# Fitting a nanobody to an acidic surface with aromatic patches

A protein surface that mixes carboxylates with aromatic rings poses an awkward chemical problem. The rings offer something to pack against, but covering them can strip water from nearby acids, which then need new polar partners. The target here, a DUF4926 domain-containing protein from the Bacillus cereus group, presented such a surface to a nanobody. All structures and binding outcomes described below were computed, and none was measured.

Target sequence: MFKIGDMVKVVRENQSGEIGEHNIDEGTIGKIVNVFVDEEFADGVCVTNFEVTFDEEPDNIYFEAGALILAE

Starting nanobody: QVQLVESGGGLVQAGGSLRLSCAASGRTFSKYTVGWFRQAQGKEREFVATIRSNGGRTYYTNSVKGRFTISRDDATNTVYLQMNSLKPEDTAIYYCAAVRYGGPFFGSSERLYIYWGQGTQVTVSS

The two are predicted to dock like this:
Amino acid sequence: MFKIGDMVKVVRENQSGEIGEHNIDEGTIGKIVNVFVDEEFADGVCVTNFEVTFDEEPDNIYFEAGALILAE
Amino acid sequence: QVQLVESGGGLVQAGGSLRLSCAASGRTFSKYTVGWFRQAQGKEREFVATIRSNGGRTYYTNSVKGRFTISRDDATNTVYLQMNSLKPEDTAIYYCAAVRYGGPFFGSSERLYIYWGQGTQVTVSS
Repeated sequence: MFKIGDMVKVVRENQSGEIGEHNIDEGTIGKIVNVFVDEEFADGVCVTNFEVTFDEEPDNIYFEAGALILAE
Repeated sequence: QVQLVESGGGLVQAGGSLRLSCAASGRTFSKYTVGWFRQAQGKEREFVATIRSNGGRTYYTNSVKGRFTISRDDATNTVYLQMNSLKPEDTAIYYCAAVRYGGPFFGSSERLYIYWGQGTQVTVSS
């Protein structure tokens, strides 16, 4: 499970649903700055969300675990 | 920073219609998931509707399904909430909110939205 401070890489192949809605290129490295454990979404779906910051990107962006891998 | 400004609120008789607008300044809205929330006097703010970026998939709370339509016009950087068949219980301050979200689900919790507007009042008289 990812934690605050982890460096992560955006991946496309592990993402459920529609790919590319965040408009961050696959392979981009960011840092986790917040974790919302088991946050309830519509239809009662509970998923952990990760807030990720990227260099040169003014917005932090929310991802689910399946869209990220640990970066080296 | 992104600034959001709601407009289009007002007083309307039950059964009537209003269209709310949410305009963004400072950045292009097309990358954002945008939601509408509302807060009636003395109550907690509640989710109304959300529209995803790219592709425009939508989700509505049950009490507004079939009556409200959320839409977006990325060319004018604006999101709309068309409210038809209004009822007195729709009376509230309506807020738009935005976030960049890469997952497949519909964010219905206000914690999932980063940027917020100031609100616009909708009053439905019987």

Numbering ran sequentially along each chain, without an antibody scheme. Every swap was in the nanobody, and residues belong to it unless marked as the target's. Each design was built on and compared with the best so far, called the reference.

Initially, CDR3 paired its backbone with the target's Tyr62, and Arg100 formed salt bridges to the target's Glu57 and Asp59.

## Phenylalanine 106 to lysine

Phe106, in CDR3, only grazed the target's Phe41 and Ala42. The swap was predicted to be severely damaging, and no reliable binding pose emerged. Such light contact hardly explained the loss, though the ring may have helped shape the loop.

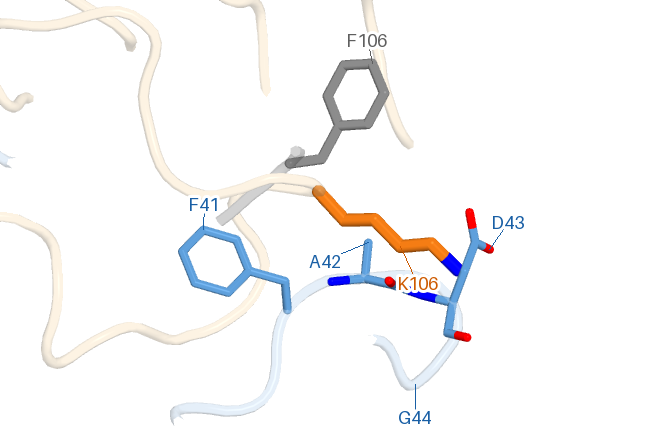
Phenylalanine 106 to lysine, laid onto the reference's pose near the target's Phe41 and Ala42, with the old side chain gray, the new one orange and target residues blue. Throughout, dashed lines are the polar contacts of just the one model drawn; a bond that most other predictions lack is treated as absent in the text.

## Lysine 31 to arginine, tyrosine 59 to lysine, serine 108 to aspartate

Lys31 in CDR1 brushed the target's Asn23, and Ser108 in CDR3 its Glu40 to Ala42. Tyr59 in CDR2 packed on the target's Ala42 and hydrogen-bonded to its Asp43. This design was a poorer predicted binder, with no dependable pose. Adding aspartate beside the target's acids may have contributed.

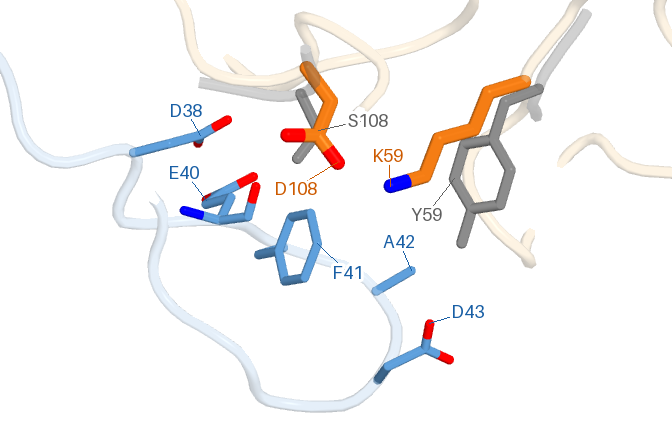
Serine 108 to aspartate and tyrosine 59 to lysine, near the target's Glu40, Phe41 and Asp43.

## Asparagine 54 to glycine, glycine 102 to isoleucine

Asn54 in CDR2 skimmed the target's Glu18 and Glu21, while Gly102 in CDR3 paired with the backbone of its Tyr62. The swaps were computed to be favorable, and this design became the reference. Ile102 packed on the target's Asn23 and Phe63 and extended the backbone pairing to its Glu64, whereas Gly54 remained peripheral. A branched, strand-favoring side chain plausibly filled vacant space, although neither swap was tested alone.

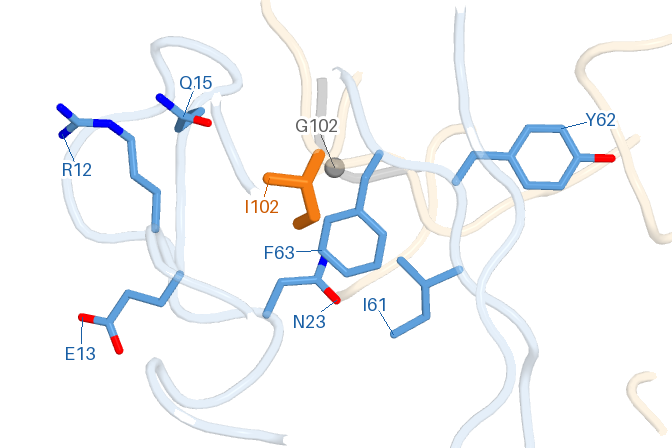
Glycine 102 to isoleucine, near the target's Asn23, Tyr62 and Phe63.

## Leucine 112 to isoleucine

Leu112 in CDR3 rested against the target's Glu39, Phe41 and Asn49. The swap brought a predicted gain and was carried forward. Ile112 packed on the target's Phe36, Asn49 and Tyr62, and Tyr101 gained a hydrogen bond to its Glu64. Since these isomers differ in branching, shape probably mattered more than hydrophobicity.

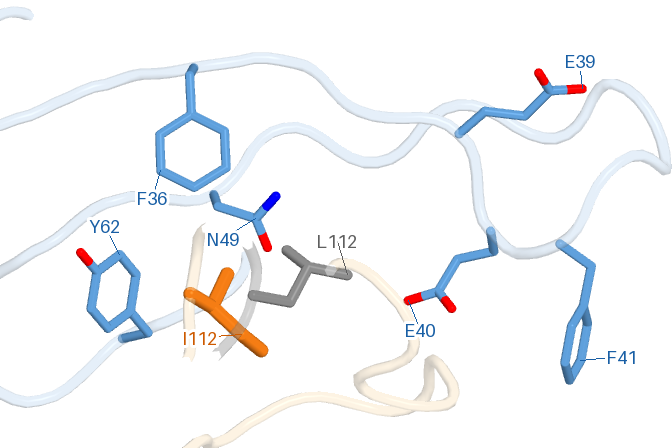
Leucine 112 to isoleucine, near the target's Phe36, Asn49 and Tyr62.

## Serine 53 to glycine, arginine 57 to serine, serine 108 to alanine

In CDR2, Ser53 and Arg57 made glancing contact around the target's Glu18. Ser108 now hydrogen-bonded to the target's Glu40 and the backbone of its Phe41. The combination was computed to be unfavorable. Ser57 bonded to the target's Glu18, but Ala108 kept only its packing on the target's Phe41. The lost hydrogen bonds may have mattered in this loop conformation.

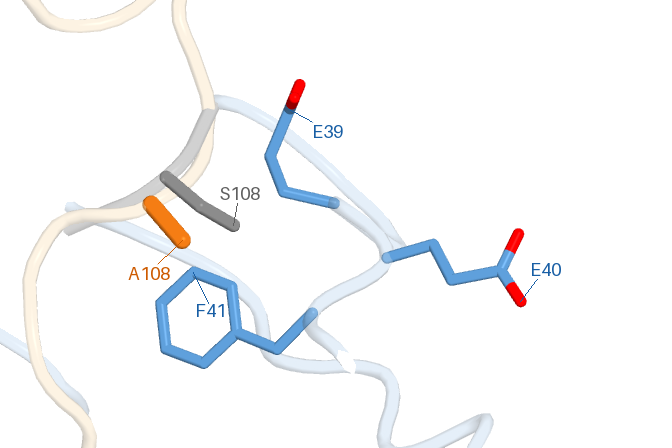
Serine 108 to alanine, near the target's Glu40 and Phe41.

## Proline 104 to aspartate, serine 108 to asparagine

Pro104 in CDR3 lay against the target's Gln15 and Glu64, and Ser108 bonded to its Glu40 and Phe41. A large predicted loss followed, and the pose shifted. Asn108 retained a bond to the backbone of the target's Phe41, but Asp104 sat close to its Glu64, suggesting repulsion between like charges.

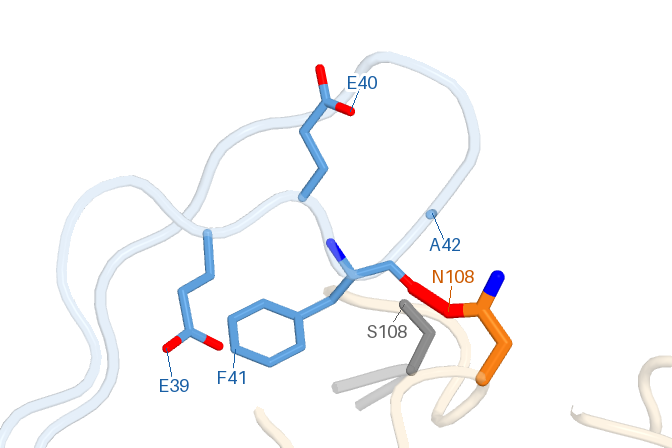
Serine 108 to asparagine, near the target's Glu40 and Phe41.

## Isoleucine 102 to threonine, glycine 107 to valine, serine 109 to histidine, isoleucine 112 to phenylalanine

Within CDR3, Ile102 packed around the target's Phe63, Gly107 bonded to its Glu40, Ser109 to its Asp38, and Ile112 touched its Phe36 and Tyr62. The result was a poorer predicted binder. The pose moved, and the new residues at 107, 109 and 112 all met the target's Phe41. Thr102 lost isoleucine's packing and backbone pairing, perhaps because a small polar group suited that space less well.

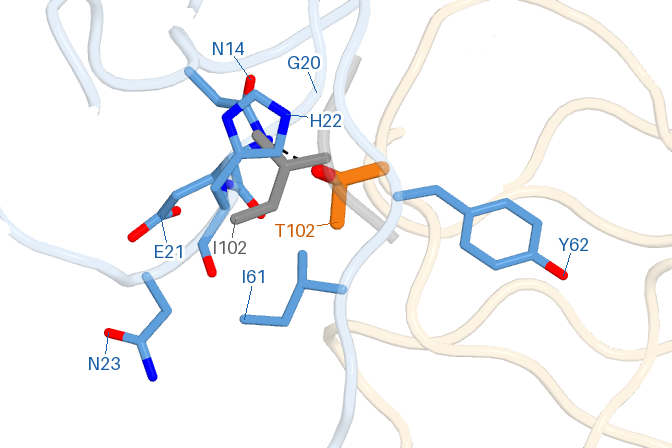
Isoleucine 102 to threonine, near the target's Glu21, Asn23 and Tyr62.

## Tyrosine 59 to isoleucine, phenylalanine 106 to leucine, glycine 107 to histidine, isoleucine 112 to valine

Tyr59 now grazed the target's Phe41, Phe106 and Gly107 made backbone bonds to its Glu40, and Ile112 packed on its Phe36, Asn49 and Tyr62. These swaps were predicted to be strongly damaging. The bonds to the target's Glu40 vanished, and Val112 reached only its Tyr62. The shorter side chain may have underfilled the patch, but its share of the loss was unclear.

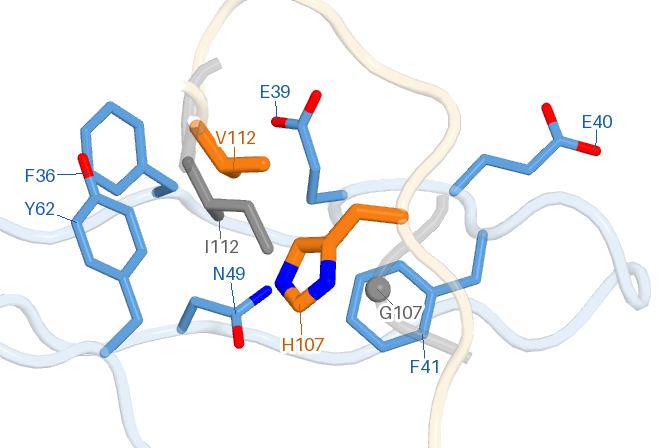
Isoleucine 112 to valine and glycine 107 to histidine, near the target's Phe36, Phe41 and Tyr62.

## Tyrosine 32 to asparagine, isoleucine 102 to leucine, phenylalanine 106 to tryptophan, isoleucine 112 to threonine

Tyr32 in CDR1 hydrogen-bonded to the target's Asp59. Ile102, Phe106 and Ile112 packed on the target's Phe63, Phe41 and Phe36, respectively, among other residues. This design was a far poorer predicted binder and had no trustworthy pose. Reshaping several packing residues at once may have been too disruptive.

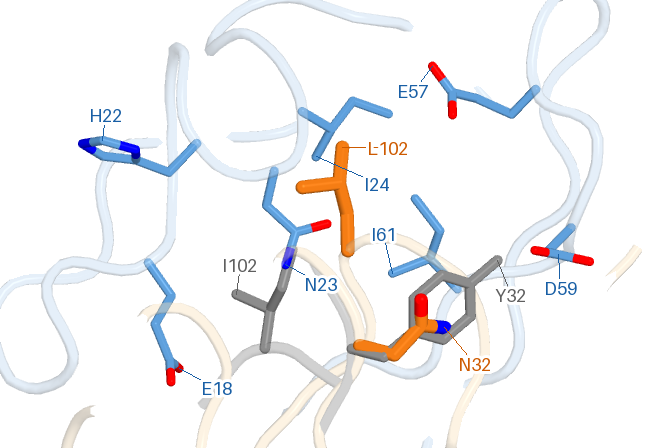
Isoleucine 102 to leucine and tyrosine 32 to asparagine, laid onto the reference's pose near the target's Asn23, Asp59 and Ile61.

## Proline 104 to asparagine, glycine 107 to proline, serine 108 to alanine

Pro104 touched the target's Gln15 and Glu64, while Gly107 and Ser108 bonded to its Glu40. Together the swaps were predicted to be advantageous, giving a new reference. Asn104 hydrogen-bonded to the target's Ser16 and, through its own backbone, to the target's Glu64. Unlike proline it had a backbone NH to offer, and unlike aspartate it carried no charge. Pro107 and Ala108 packed on the target's Phe41. Ala108 had earlier accompanied a predicted loss, so its value may have depended on its neighbors.

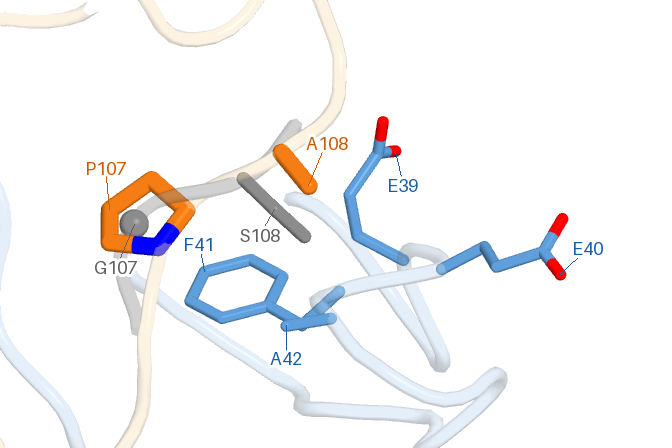
Serine 108 to alanine and glycine 107 to proline, near the target's Phe41 and Ala42.

## Arginine 52 to tyrosine

Arg52 in CDR2 formed a salt bridge with the target's Glu18. The swap was predicted to be tolerated, with little change, and the reference stayed. Tyr52 packed against the same glutamate, suggesting that this salt bridge was replaceable.

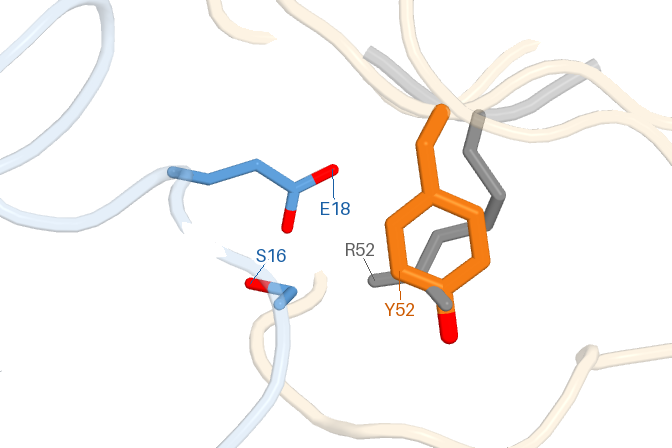
Arginine 52 to tyrosine, near the target's Ser16 and Glu18.

## Lysine 31 to serine, tyrosine 101 to valine

Lys31 packed and hydrogen-bonded at the target's Asn23. Tyr101 in CDR3 lay against the target's Phe41, Tyr62 and Glu64, also bonding to the last. The pair was computed to be highly unfavorable. Both replacements made only faint contact, probably because they were too short to span the same gaps.

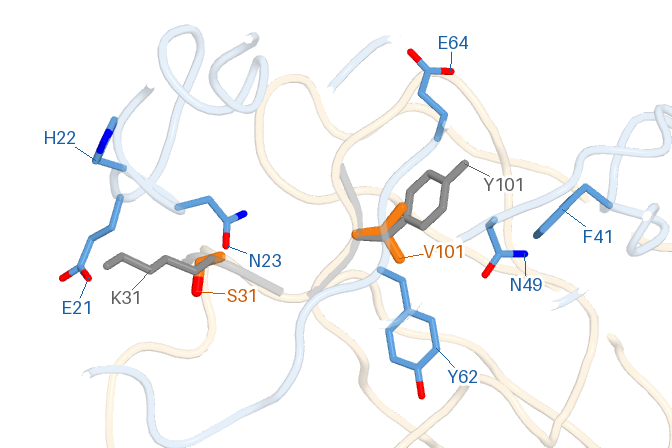
Tyrosine 101 to valine and lysine 31 to serine, near the target's Asn23, Tyr62 and Glu64.

## Serine 30 to glutamate, lysine 31 to arginine, glycine 103 to serine, isoleucine 112 to leucine

In CDR1, Ser30 bonded to the target's Glu21 and Lys31 to its Asn23. Gly103 in CDR3 skirted the target's Ser16, and Ile112 packed on its Phe36 and Glu39. The predicted loss was large. Glu30 found no stable partner, possibly repelled by the target's Glu21, while Arg31 and Ser103 stayed near their old neighbors. Leu112 left the target's Phe36, consistent with the earlier preference for isoleucine.

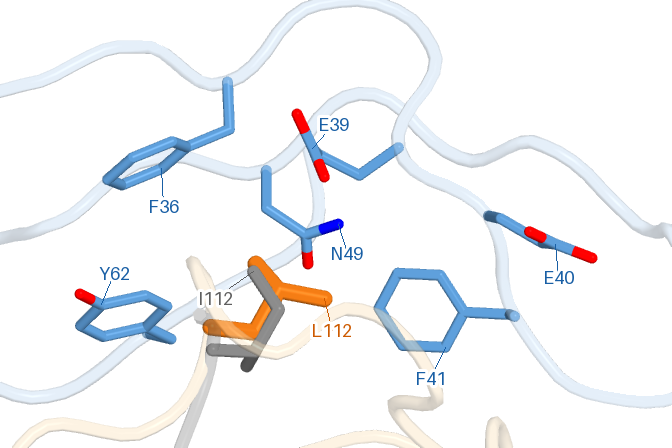
Isoleucine 112 to leucine, near the target's Phe36, Glu39 and Phe41.

## Glycine 55 to aspartate, tyrosine 59 to phenylalanine

Gly55 in CDR2 brushed the target's Glu18 and Ile19, while Tyr59 packed on its Ala42 and Asp43 and bonded to the latter. The swaps were computed to be roughly neutral and were not kept. Asp55 met the target's Ser16. Phe59 preserved the packing without the hydrogen bonds, so the hydroxyl appeared dispensable here.

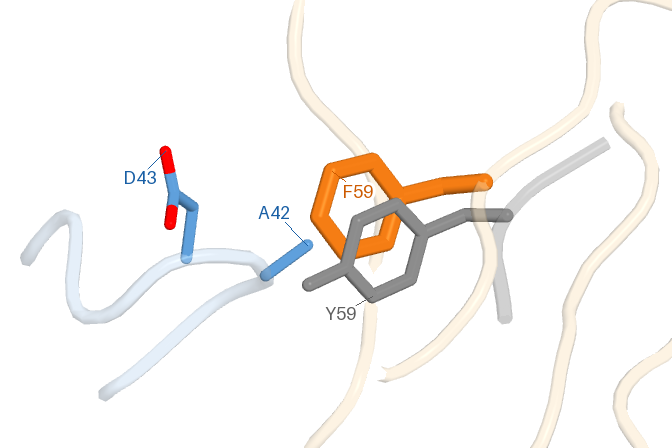
Tyrosine 59 to phenylalanine, near the target's Ala42 and Asp43.

## Arginine 52 to lysine, arginine 100 to glutamate

Arg52 paired with the target's Glu18. Arg100 in CDR3 bridged the target's Glu57 and Asp59 and bonded to its Asn23 and Tyr62. The design was a much poorer predicted binder, lacking any credible pose. Since position 52 had accepted tyrosine, the likelier cause was reversing the charge at 100, opposite the target's acids.

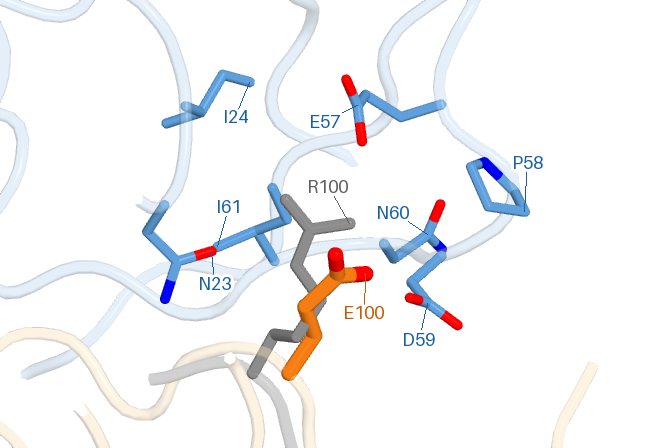
Arginine 100 to glutamate, laid onto the reference's pose near the target's Asn23, Glu57 and Asp59.

## Threonine 33 to asparagine, serine 53 to glycine, arginine 57 to serine, isoleucine 114 to serine

Thr33 in CDR1 had no lasting contact. Ser53 bonded to the target's Glu18, Arg57 to its Ser16, and Ile114 in CDR3 packed on its Tyr62. This better predicted binder became the reference. Asn33 hydrogen-bonded to the target's Gln15 and Ser57 to its Glu18, while Gly53 and Ser114 made little contact. The new polar pairings may have helped, but the same swaps at 53 and 57 had earlier accompanied a predicted loss, so none could be credited alone.

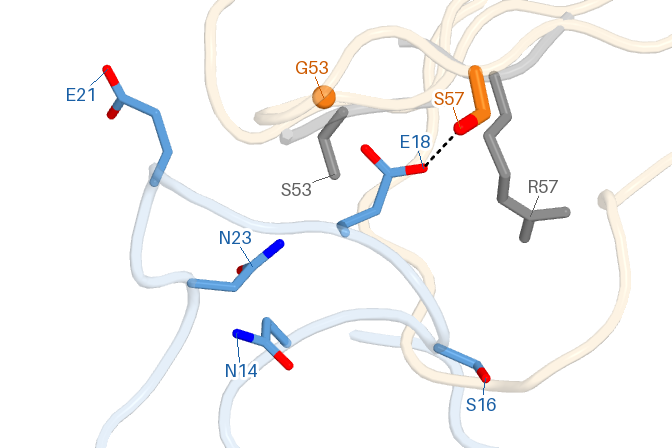
Serine 53 to glycine and arginine 57 to serine, near the target's Ser16 and Glu18.

## Isoleucine 102 to valine, glycine 103 to asparagine

Ile102 packed on the target's Arg12, Asn14, Asn23 and Phe63, and Gly103 made backbone bonds to its Arg12 and Ser16. The swaps were predicted to be very damaging. Val102 lost the target's Arg12 and the backbone pairing with its Glu64. Asn103 packed on that glutamate but gave up glycine's bonds, perhaps because the tight approach left no room for a side chain.

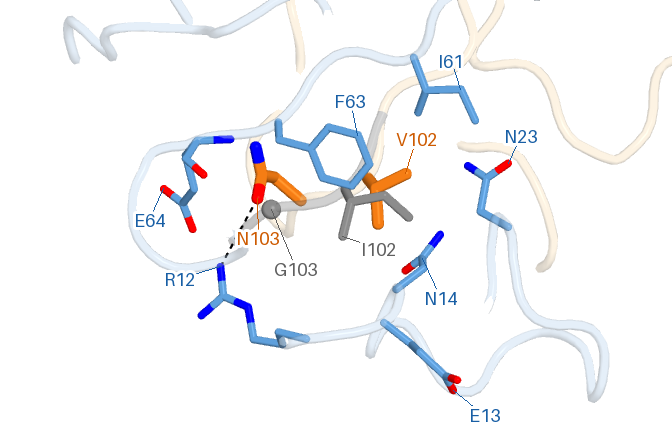
Isoleucine 102 to valine and glycine 103 to asparagine, near the target's Arg12, Phe63 and Glu64.

## The resulting design and the target's preferences

The best design carried Asn33, Gly53, Gly54, Ser57, Ile102, Asn104, Pro107, Ala108, Ile112 and Ser114. It was a far better predicted binder than the start, with a confidently modelled interface.

Final nanobody: QVQLVESGGGLVQAGGSLRLSCAASGRTFSKYNVGWFRQAQGKEREFVATIRGGGGSTYYTNSVKGRFTISRDDATNTVYLQMNSLKPEDTAIYYCAAVRYIGNFFPASERIYSYWGQGTQVTVSS

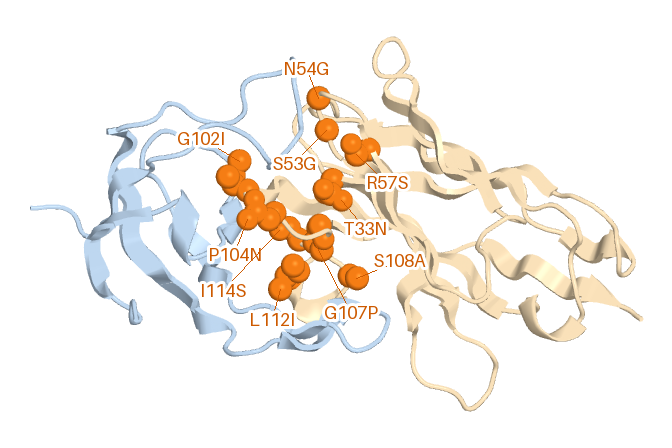
The final complex, with the target pale blue, the nanobody pale orange and side chains that differ from the start as orange spheres.

The predictions favored an interface carried by CDR3, its backbone paired with the target's Tyr62 and Glu64. They favored arginine at 100 facing the target's Glu57 and Asp59, aromatic rings at 101 and 105 around its Phe41, and isoleucines at 102 and 112 against its Phe63 and Phe36. Glycine at 103 and neutral asparagine at 104 suited the polar loop around the target's Ser16, and phenylalanine at 106 was worth keeping despite its sparse contacts. CDR1 added hydrogen bonds through Lys31 and Tyr32, while CDR2 was more permissive.

The predictions disfavored acids at 30, 100, 104 and 108, near the target's own carboxylates, and smaller side chains at 101, 102 and 112, although all of these came in groups of swaps. Positive charge was no general remedy on this acidic surface: lysine at 106 alone produced a large predicted loss.